Editing a nanobody against a Rotaria kinase

Target, a kinase from Rotaria sp. Silwood1: MSKINPWSLQLCKKQAEKIYRQLIGDENVTVPQKYILLENVTARFRYPCILDLKMGIRQYADIDSDKKRQSKIQKCETSTSSTLGVRLCGMQVYQVDSGRYMFTDKYRGRILTIDGFRSALVQFFDNGRTKRLDVLPGIIERLESLYETISSLPKYRFYSGSLLIVYDGLPQSNLIDVRMIDFAHSIYAPMTDETSASNNHIGPDKGYLFGLERLIVVLKDILNEEKKSLATINIDN

Starting nanobody, numbered sequentially along the chain: QVQLVESGGGLVQAGGSLRLSCAASGFTFEDHRMAWYRQAPGKEREWVAAIFPSGSSTKYADSVKGRFTISRDNAKNTVYLQMNSLKPEDTAVYYCYVLTISEYWGQGTQVTVSA

Predicted complex (target, then binder):
């Protein structure tokens, strides 16, 4: 059965609603802006290929229960989050020949090795006929711009922050997007931060930036290695 | 064990130029974004410029855009800041910076721009 991956969007909405209720204690608060932002991310794509990444070495928030904190620590310690500062939460890739999506869920993404993570990123750009190396430079530039944006945001922490990388699976399309979508975890950095916890919030989110730079390095390596392989095939012909 | 050592600071008249260098060691230099920050007396440290690992992507603060150029030589583990059309407000201690799993700062080099 082919699935368009609407579940990742619905899970993000439910998680955001739960955290907002916990933060403010008011069940009447809505988060329509978050759902509108998620819909806007994919609305302009004919066949959205979506990569959902969890960023950072530390992914629990100070507001998490002890049970939730321990769960998130375990996920980081058993995944590429502890080594690369980034792990795969899921992806969908439009397959041109079948007209269906290939999916990878968060449970398979969580057990990837460093080499497995790299291979999954290669598969993200593989539409079953060609590798979409044409969208990689634009994605990398967007990630570098995001790095500088986050570097300019002291006192913000993006614990369990999700990063979406999107390109259009329609072969003629060059549309891309790179976007943070987990706004429930971007609210911290109280205006009056006088405790020892305030020292943890000096400067930007270094764990997120570490993961973002490791991701950029992996993507640049993929682009370089796949170009070498293509050049070798052409020479032999 | 990460070390960042700046050099090239000094006194220069307004409109002049200086080139700063930062020799880096103790980490895989070519895999890391490098940045320059500066701190004027009585002010907070501010970001100036950054260069990403592939060397072609550079970013600048608005106050220096068009006047400063960041570059790197991965073979020499060195990052540079070419500063042209210097103004008195560019007077500061300039710091080289890298973020690995931890952040690291150089000792700083003084740049003084006289009127």
């Amino acid at each position: 059965m082919s699935k368009i991956n609407p579940w990742s969007l619905q899970l993000c909405k439910k998680q955001a609603e739960k955290i907002y209720r916990q933060l403010i204690g008011d069940e009447n608060v809505t988060v329509p802006q978050k759902y509108i932002l998620l819909e806007n991310v994919t609305a302009r794509f004919r066949y959205p290929c979506i990569l959902d990444l969890k960023m950072g070495i530390r992914q629990y928030a100070d507001i998490d229960s002890d049970k939730k904190r321990q769960s998130k620590i375990q996920k980081c310690e058993t995944s590429t989050s502890s080594t690369l500062g980034v792990r795969l939460c899921g992806m969908q890739v439009y397959q041109v020949d079948s007209g269906r999506y290939m999916f990878t869920d968060k449970y398979r993404g969580r057990i990837l090795t460093i080499d497995g993570f790299r291979s999954a990123l290669v598969q993200f750009f593989d539409n079953g006929r060609t590798k979409r190396l044409d969208v990689l430079p634009g994605i990398i530039e967007r990630l570098e711009s995001l790095y500088e944006t986050i570097s300019s945001l002291p006192k913000y922490r993006f614990y369990s922050g999700s990063l979406l990388i999107v390109y259009d699976g329609l072969p003629q399309s060059n549309l891309i997007d790179v976007r943070m979508i987990d706004f429930a975890h971007s609210i911290y950095a109280p205006m009056t931060d006088e405790t020892s916890a305030s020292n943890n919030h000096i400067g930007p989110d270094k764990g997120y930036l570490f993961g973002l730079e490791r991701l950029i390095v992996v993507l640049k390596d993929i682009l370089n290695e796949e170009k070498k392989s293509l050049a070798t095939i052409n020479i032999d012909n | 064990q990460v070390q960042l050592v700046e050099s090239g600071g000094g006194l220069v008249q307004a409109g002049g130029s200086l080139r700063l260098s930062c020799a880096a060691s103790g980490f895989t230099f070519e895999d890391h974004r490098m940045a320059w920050y500066r701190q004027a007396p009585g002010k907070e440290r501010e970001w100036v410029a950054a260069i990403f690992p592939s060397g072609s992507s550079t970013k600048y603060a608005d106050s220096v855009k068009g006047r400063f150029t960041i570059s790197r030589d991965n073979a020499k583990n060195t990052v540079y800041l070419q500063m042209n059309s210097l103004k008195p407000e560019d007077t500061a201690v300039y710091y080289c910076y890298v973020l690995t799993i931890s952040e690291y700062w150089g000792q700083g080099t003084q740049v003084t721009v006289s009127a």

All structures and binding effects here are computed, and none has been tested by experiment.

Step 1. Problem: The starting nanobody is the first reference, and its CDR3 residue E103 rests against target K206. What does E103I do? Solution: Predicted binding is weaker, and the edit is dropped. No reliable pose emerges, but an acidic side chain plausibly suits the positive lysine better than a hydrocarbon does.

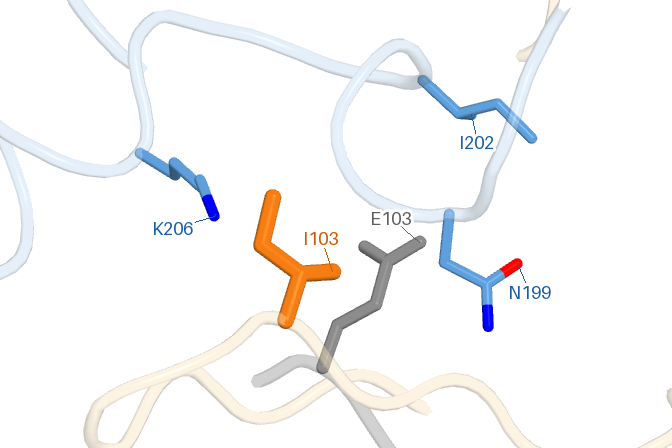
E103I beside target N199, I202 and K206, with the old side chain gray, the new one orange and target residues blue. Each close-up shows one of several predicted models, with close polar atoms joined by dashes; the discussion ignores those that don't recur across predictions.

Step 2. Problem: E30, in CDR1, has no steady contact with the target. Does E30S matter? Solution: Predicted affinity falls, so E30 stays. The variant cannot be placed with confidence, and direct contacts do not explain the loss.

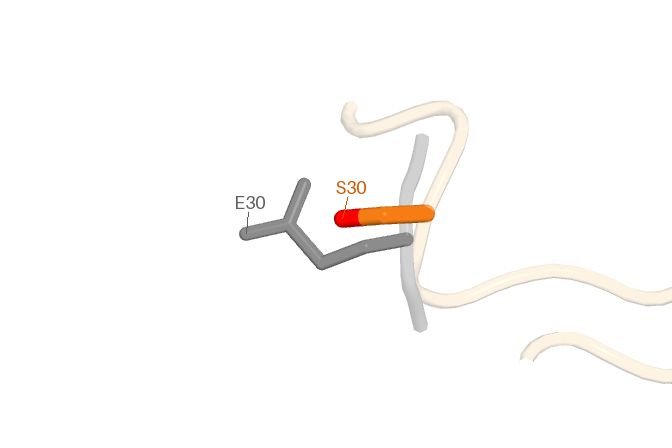
E30S, with no target residue near enough to draw.

Step 3. Problem: In CDR3, I101 lies against target F210. How does I101L compare? Solution: The edit is predicted to be helpful and joins the reference. L101 keeps the F210 contact, while binder E103 gains a salt bridge to target K206. Leucine is similarly hydrophobic but branches farther from the backbone, which may let the loop settle more favorably.

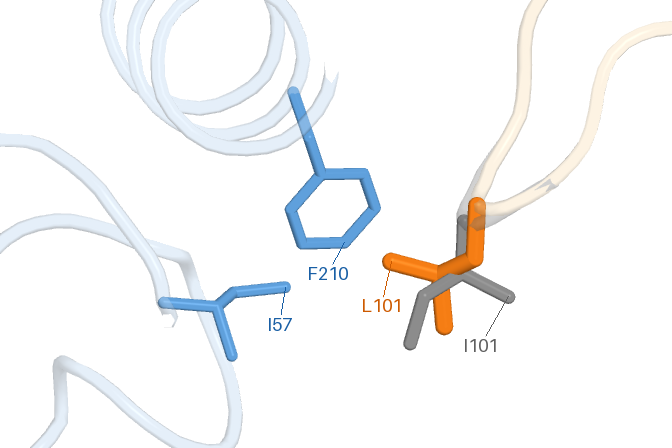
I101L with target I57 and F210.

Step 4. Problem: P53, in CDR2, touches target V217 and makes a backbone hydrogen bond to target K220. What follows from P53S? Solution: Predicted binding is much stronger, and this becomes the reference. S53 hydrogen-bonds to K220, and binder D31 now contacts V217. Serine offers a hydroxyl and frees the backbone from proline's ring, either of which could improve the fit along this helix.

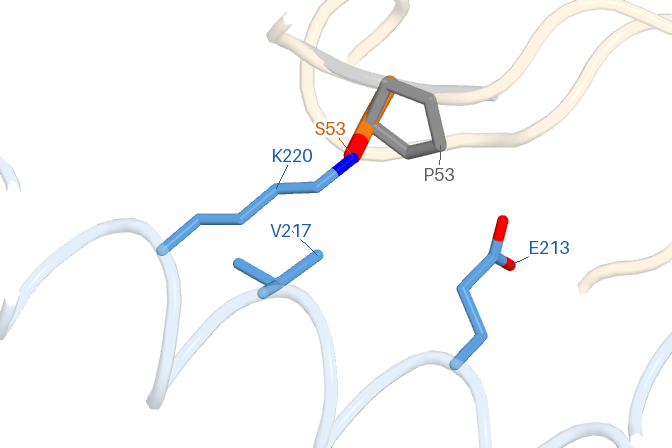
P53S with target E213, V217 and K220.

Step 5. Problem: Binder E103 still lies against target K206. What does E103I do with L101 and S53 in place? Solution: Predicted affinity falls sharply, and the reference stands. Again there is no trustworthy pose. Losses in both backgrounds support the inference that negative charge is useful beside K206.

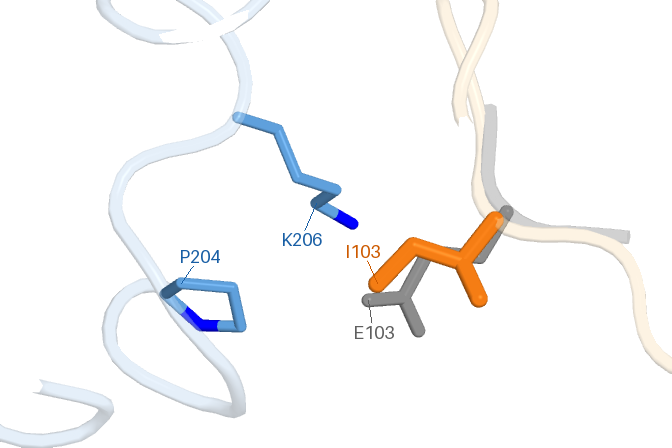
E103I with target P204 and K206.

Step 6. Problem: S56, in CDR2, has no consistent partner on the target. What is the effect of S56D? Solution: Predicted binding is essentially unchanged, and the reference keeps S56. The aspartate sits near the like charge of target E144, but any repulsion seems minor, perhaps because water screens it.

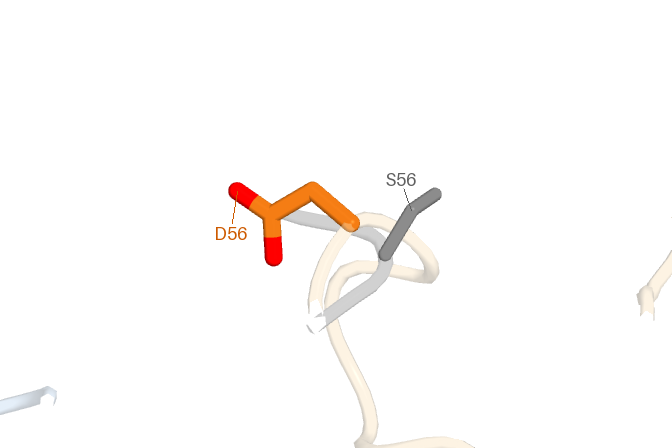
S56D, with no target residue within drawing range.

Step 7. Problem: R33, in CDR1, lies against target Y147, forms a salt bridge with E148 and has a backbone hydrogen bond with E213. Binder E103 touches target K206. How does R33M+E103K fare? Solution: The pair is expected to reduce affinity greatly and is discarded. The binding geometry is uncertain. Methionine cannot make the salt bridge and lysine may repel K206, but this step cannot separate those effects.

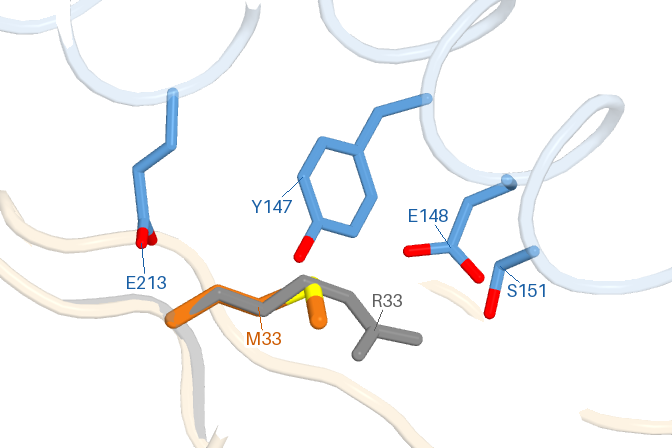
R33M, with the variant laid onto the earlier pose, beside target Y147, E148, S151 and E213.

Step 8. Problem: What does R33M do alone, at the binder position that meets target Y147, E148 and E213? Solution: Predicted binding is far weaker, so R33 stays. No dependable pose is found, and the loss does not require E103K. Methionine is long and flexible but lacks the charge and hydrogen-bond donors that this acidic patch probably needs.

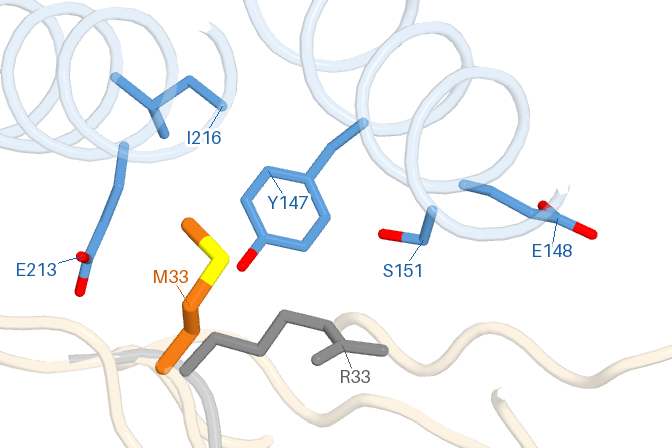
R33M with target Y147, E148, S151, E213 and I216.

Step 9. Problem: R33A trims the same binder side chain, between target Y147, E148 and E213, to a methyl group. What happens? Solution: This is predicted to be very harmful and is not kept. The nanobody adopts a different pose, in which A33 only grazes Y147 and E213. Together with R33M, this suggests that arginine's reach and polar tip help anchor the complex.

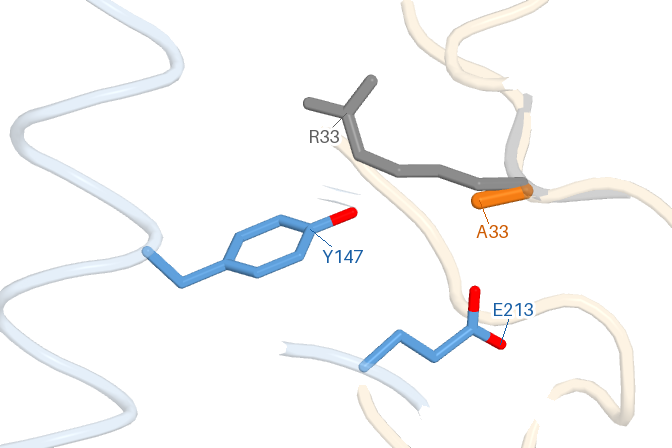
R33A, with the old binder laid onto the new pose, beside target Y147 and E213.

Step 10. Problem: In CDR3, L99 contacts target K206 and L209, while L101 contacts target F210. What comes of L99F+L101W? Solution: Predicted affinity falls steeply, and both leucines remain. The model gives no convincing arrangement. Aromatic rings may be too bulky against this helix, although neither edit can be blamed individually.

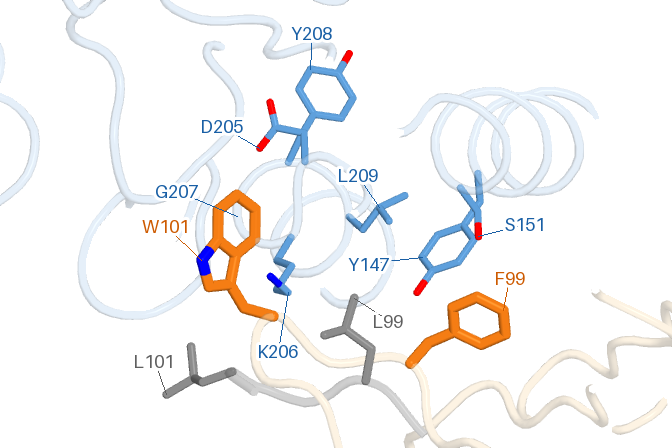
L99F+L101W laid onto the earlier pose, with target Y147, S151, D205, K206, G207, Y208 and L209.

Step 11. Problem: D31, in CDR1, has a backbone hydrogen bond with target R214 and touches V217. F52, in CDR2, lies across target E144, Y147 and E148. How does D31L+F52L compare? Solution: Much weaker binding is predicted, leaving the reference unchanged. New contacts cannot be assigned reliably. The cause could be the lost negative charge near R214, the lost aromatic surface, or both.

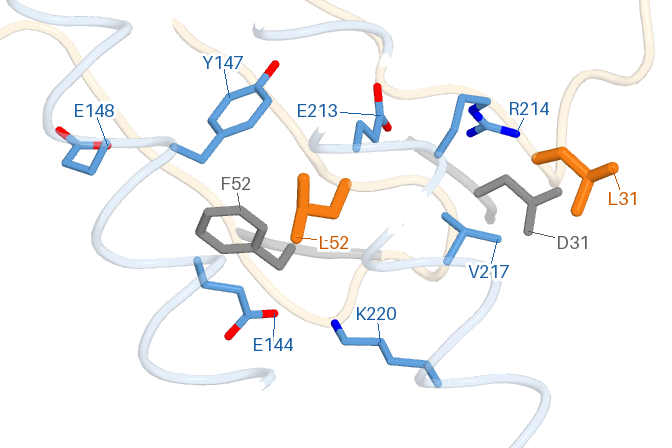
D31L+F52L with target E144, Y147, E148, E213, R214, V217 and K220.

Step 12. Problem: Binder S53 hydrogen-bonds to target K220. What does S53Y, which also carries a hydroxyl, do? Solution: It is expected to reduce affinity substantially, so serine stays. The pose is unresolved. Since serine outperforms both proline and tyrosine, this site probably favors a small, polar residue.

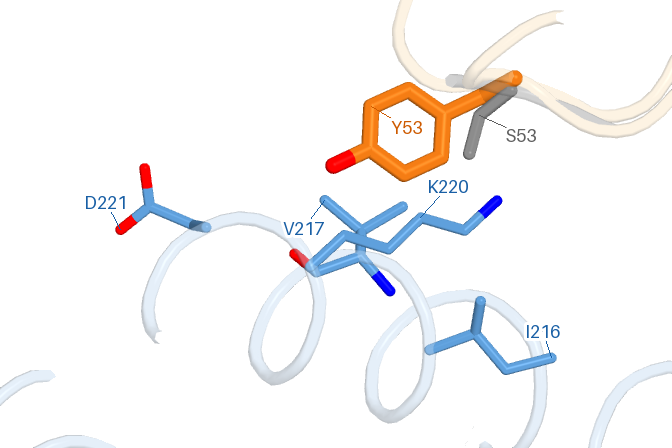
S53Y laid onto the earlier pose, with target I216, V217, K220 and D221.

Step 13. Problem: Binder D31 meets target R214 and V217. What is the effect of D31Y? Solution: Predicted affinity falls markedly, and D31 is retained. The complex cannot be modeled with confidence. Although the original hydrogen bond involves backbone, aspartate's small size or its charge near R214 may still matter.

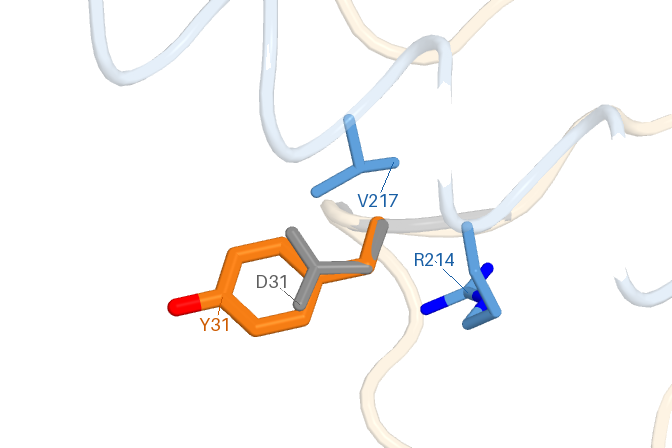
D31Y laid onto the earlier pose, with target R214 and V217.

Step 14. Problem: In CDR2, S54 only brushes target K220, while K59 hydrogen-bonds to target S145 and rests against E148. What does S54Q+K59R do? Solution: Predicted affinity rises, and both edits enter the reference. Q54 lies along K220 and hydrogen-bonds to target N224. R59 keeps the lysine's contacts and adds a salt bridge to target E141, while binder S56 gains a hydrogen bond to K220. Longer polar side chains appear to reach additional partners, though the contribution of each edit is unknown.

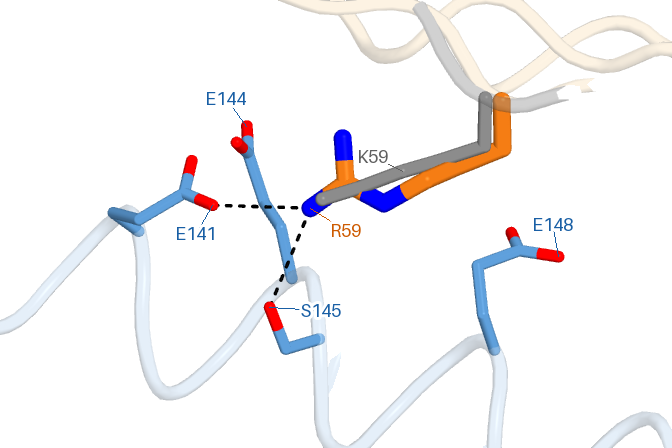
K59R with target E141, E144, S145 and E148.

Step 15. Problem: Binder F52 covers target E144, Y147 and E148, and binder L101 touches target F210. How does F52H+L101W fare? Solution: The pair is predicted to be strongly harmful and is set aside. No credible pose results. Histidine is smaller and more polar than phenylalanine, and tryptophan may crowd F210, but neither edit is tested alone.

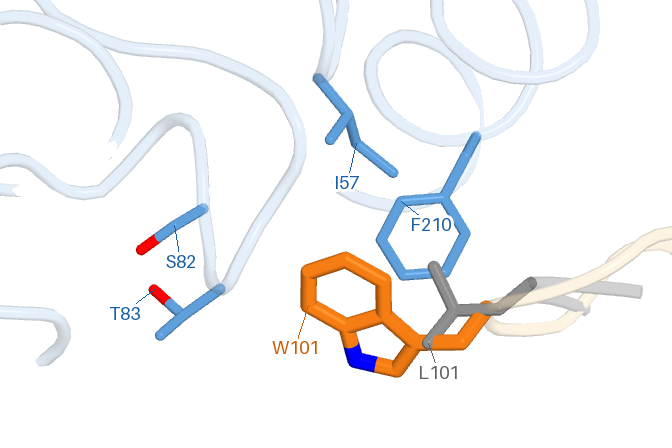
L101W with target I57, S82, T83 and F210.

The best design carries P53S+S54Q+K59R+I101L. Its interface is modeled with confidence, and its predicted binding is much stronger than that of the starting nanobody.

Final sequence: QVQLVESGGGLVQAGGSLRLSCAASGFTFEDHRMAWYRQAPGKEREWVAAIFSQGSSTRYADSVKGRFTISRDNAKNTVYLQMNSLKPEDTAVYYCYVLTLSEYWGQGTQVTVSA

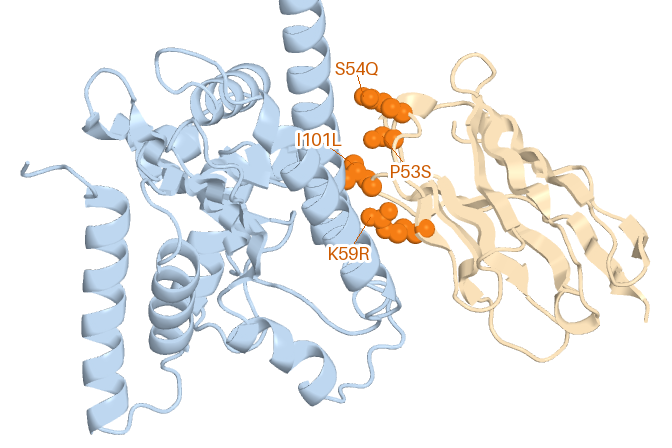
The whole final complex, with the target pale blue, the binder pale orange and side chains that differ from the start as orange spheres.

Against this target, the predictions favor positive charge facing the acidic helix that runs through E141 and E148. Binder R33 pairs with E148 and binder R59 with E141. Nearby, binder F52 supplies an aromatic surface, and binder S57 hydrogen-bonds to target E144. Around target K220 and N224, the favored binder residues are polar: a small serine at 53, with Q54 (tested only alongside R59) and S56, a position that also tolerates aspartate.

The models also favor binder D31 beside target R214 and V217, binder leucines at 99 and 101 against target L209 and F210, and acidic binder E103 beside target K206. In the nanobody, they argue against replacing R33 with a nonpolar residue, putting tyrosine at 31 or 53, and making E103I or the unexplained E30S. Aromatic residues at 99 and 101 and replacements for F52 also look unfavorable, although that evidence comes only from paired edits.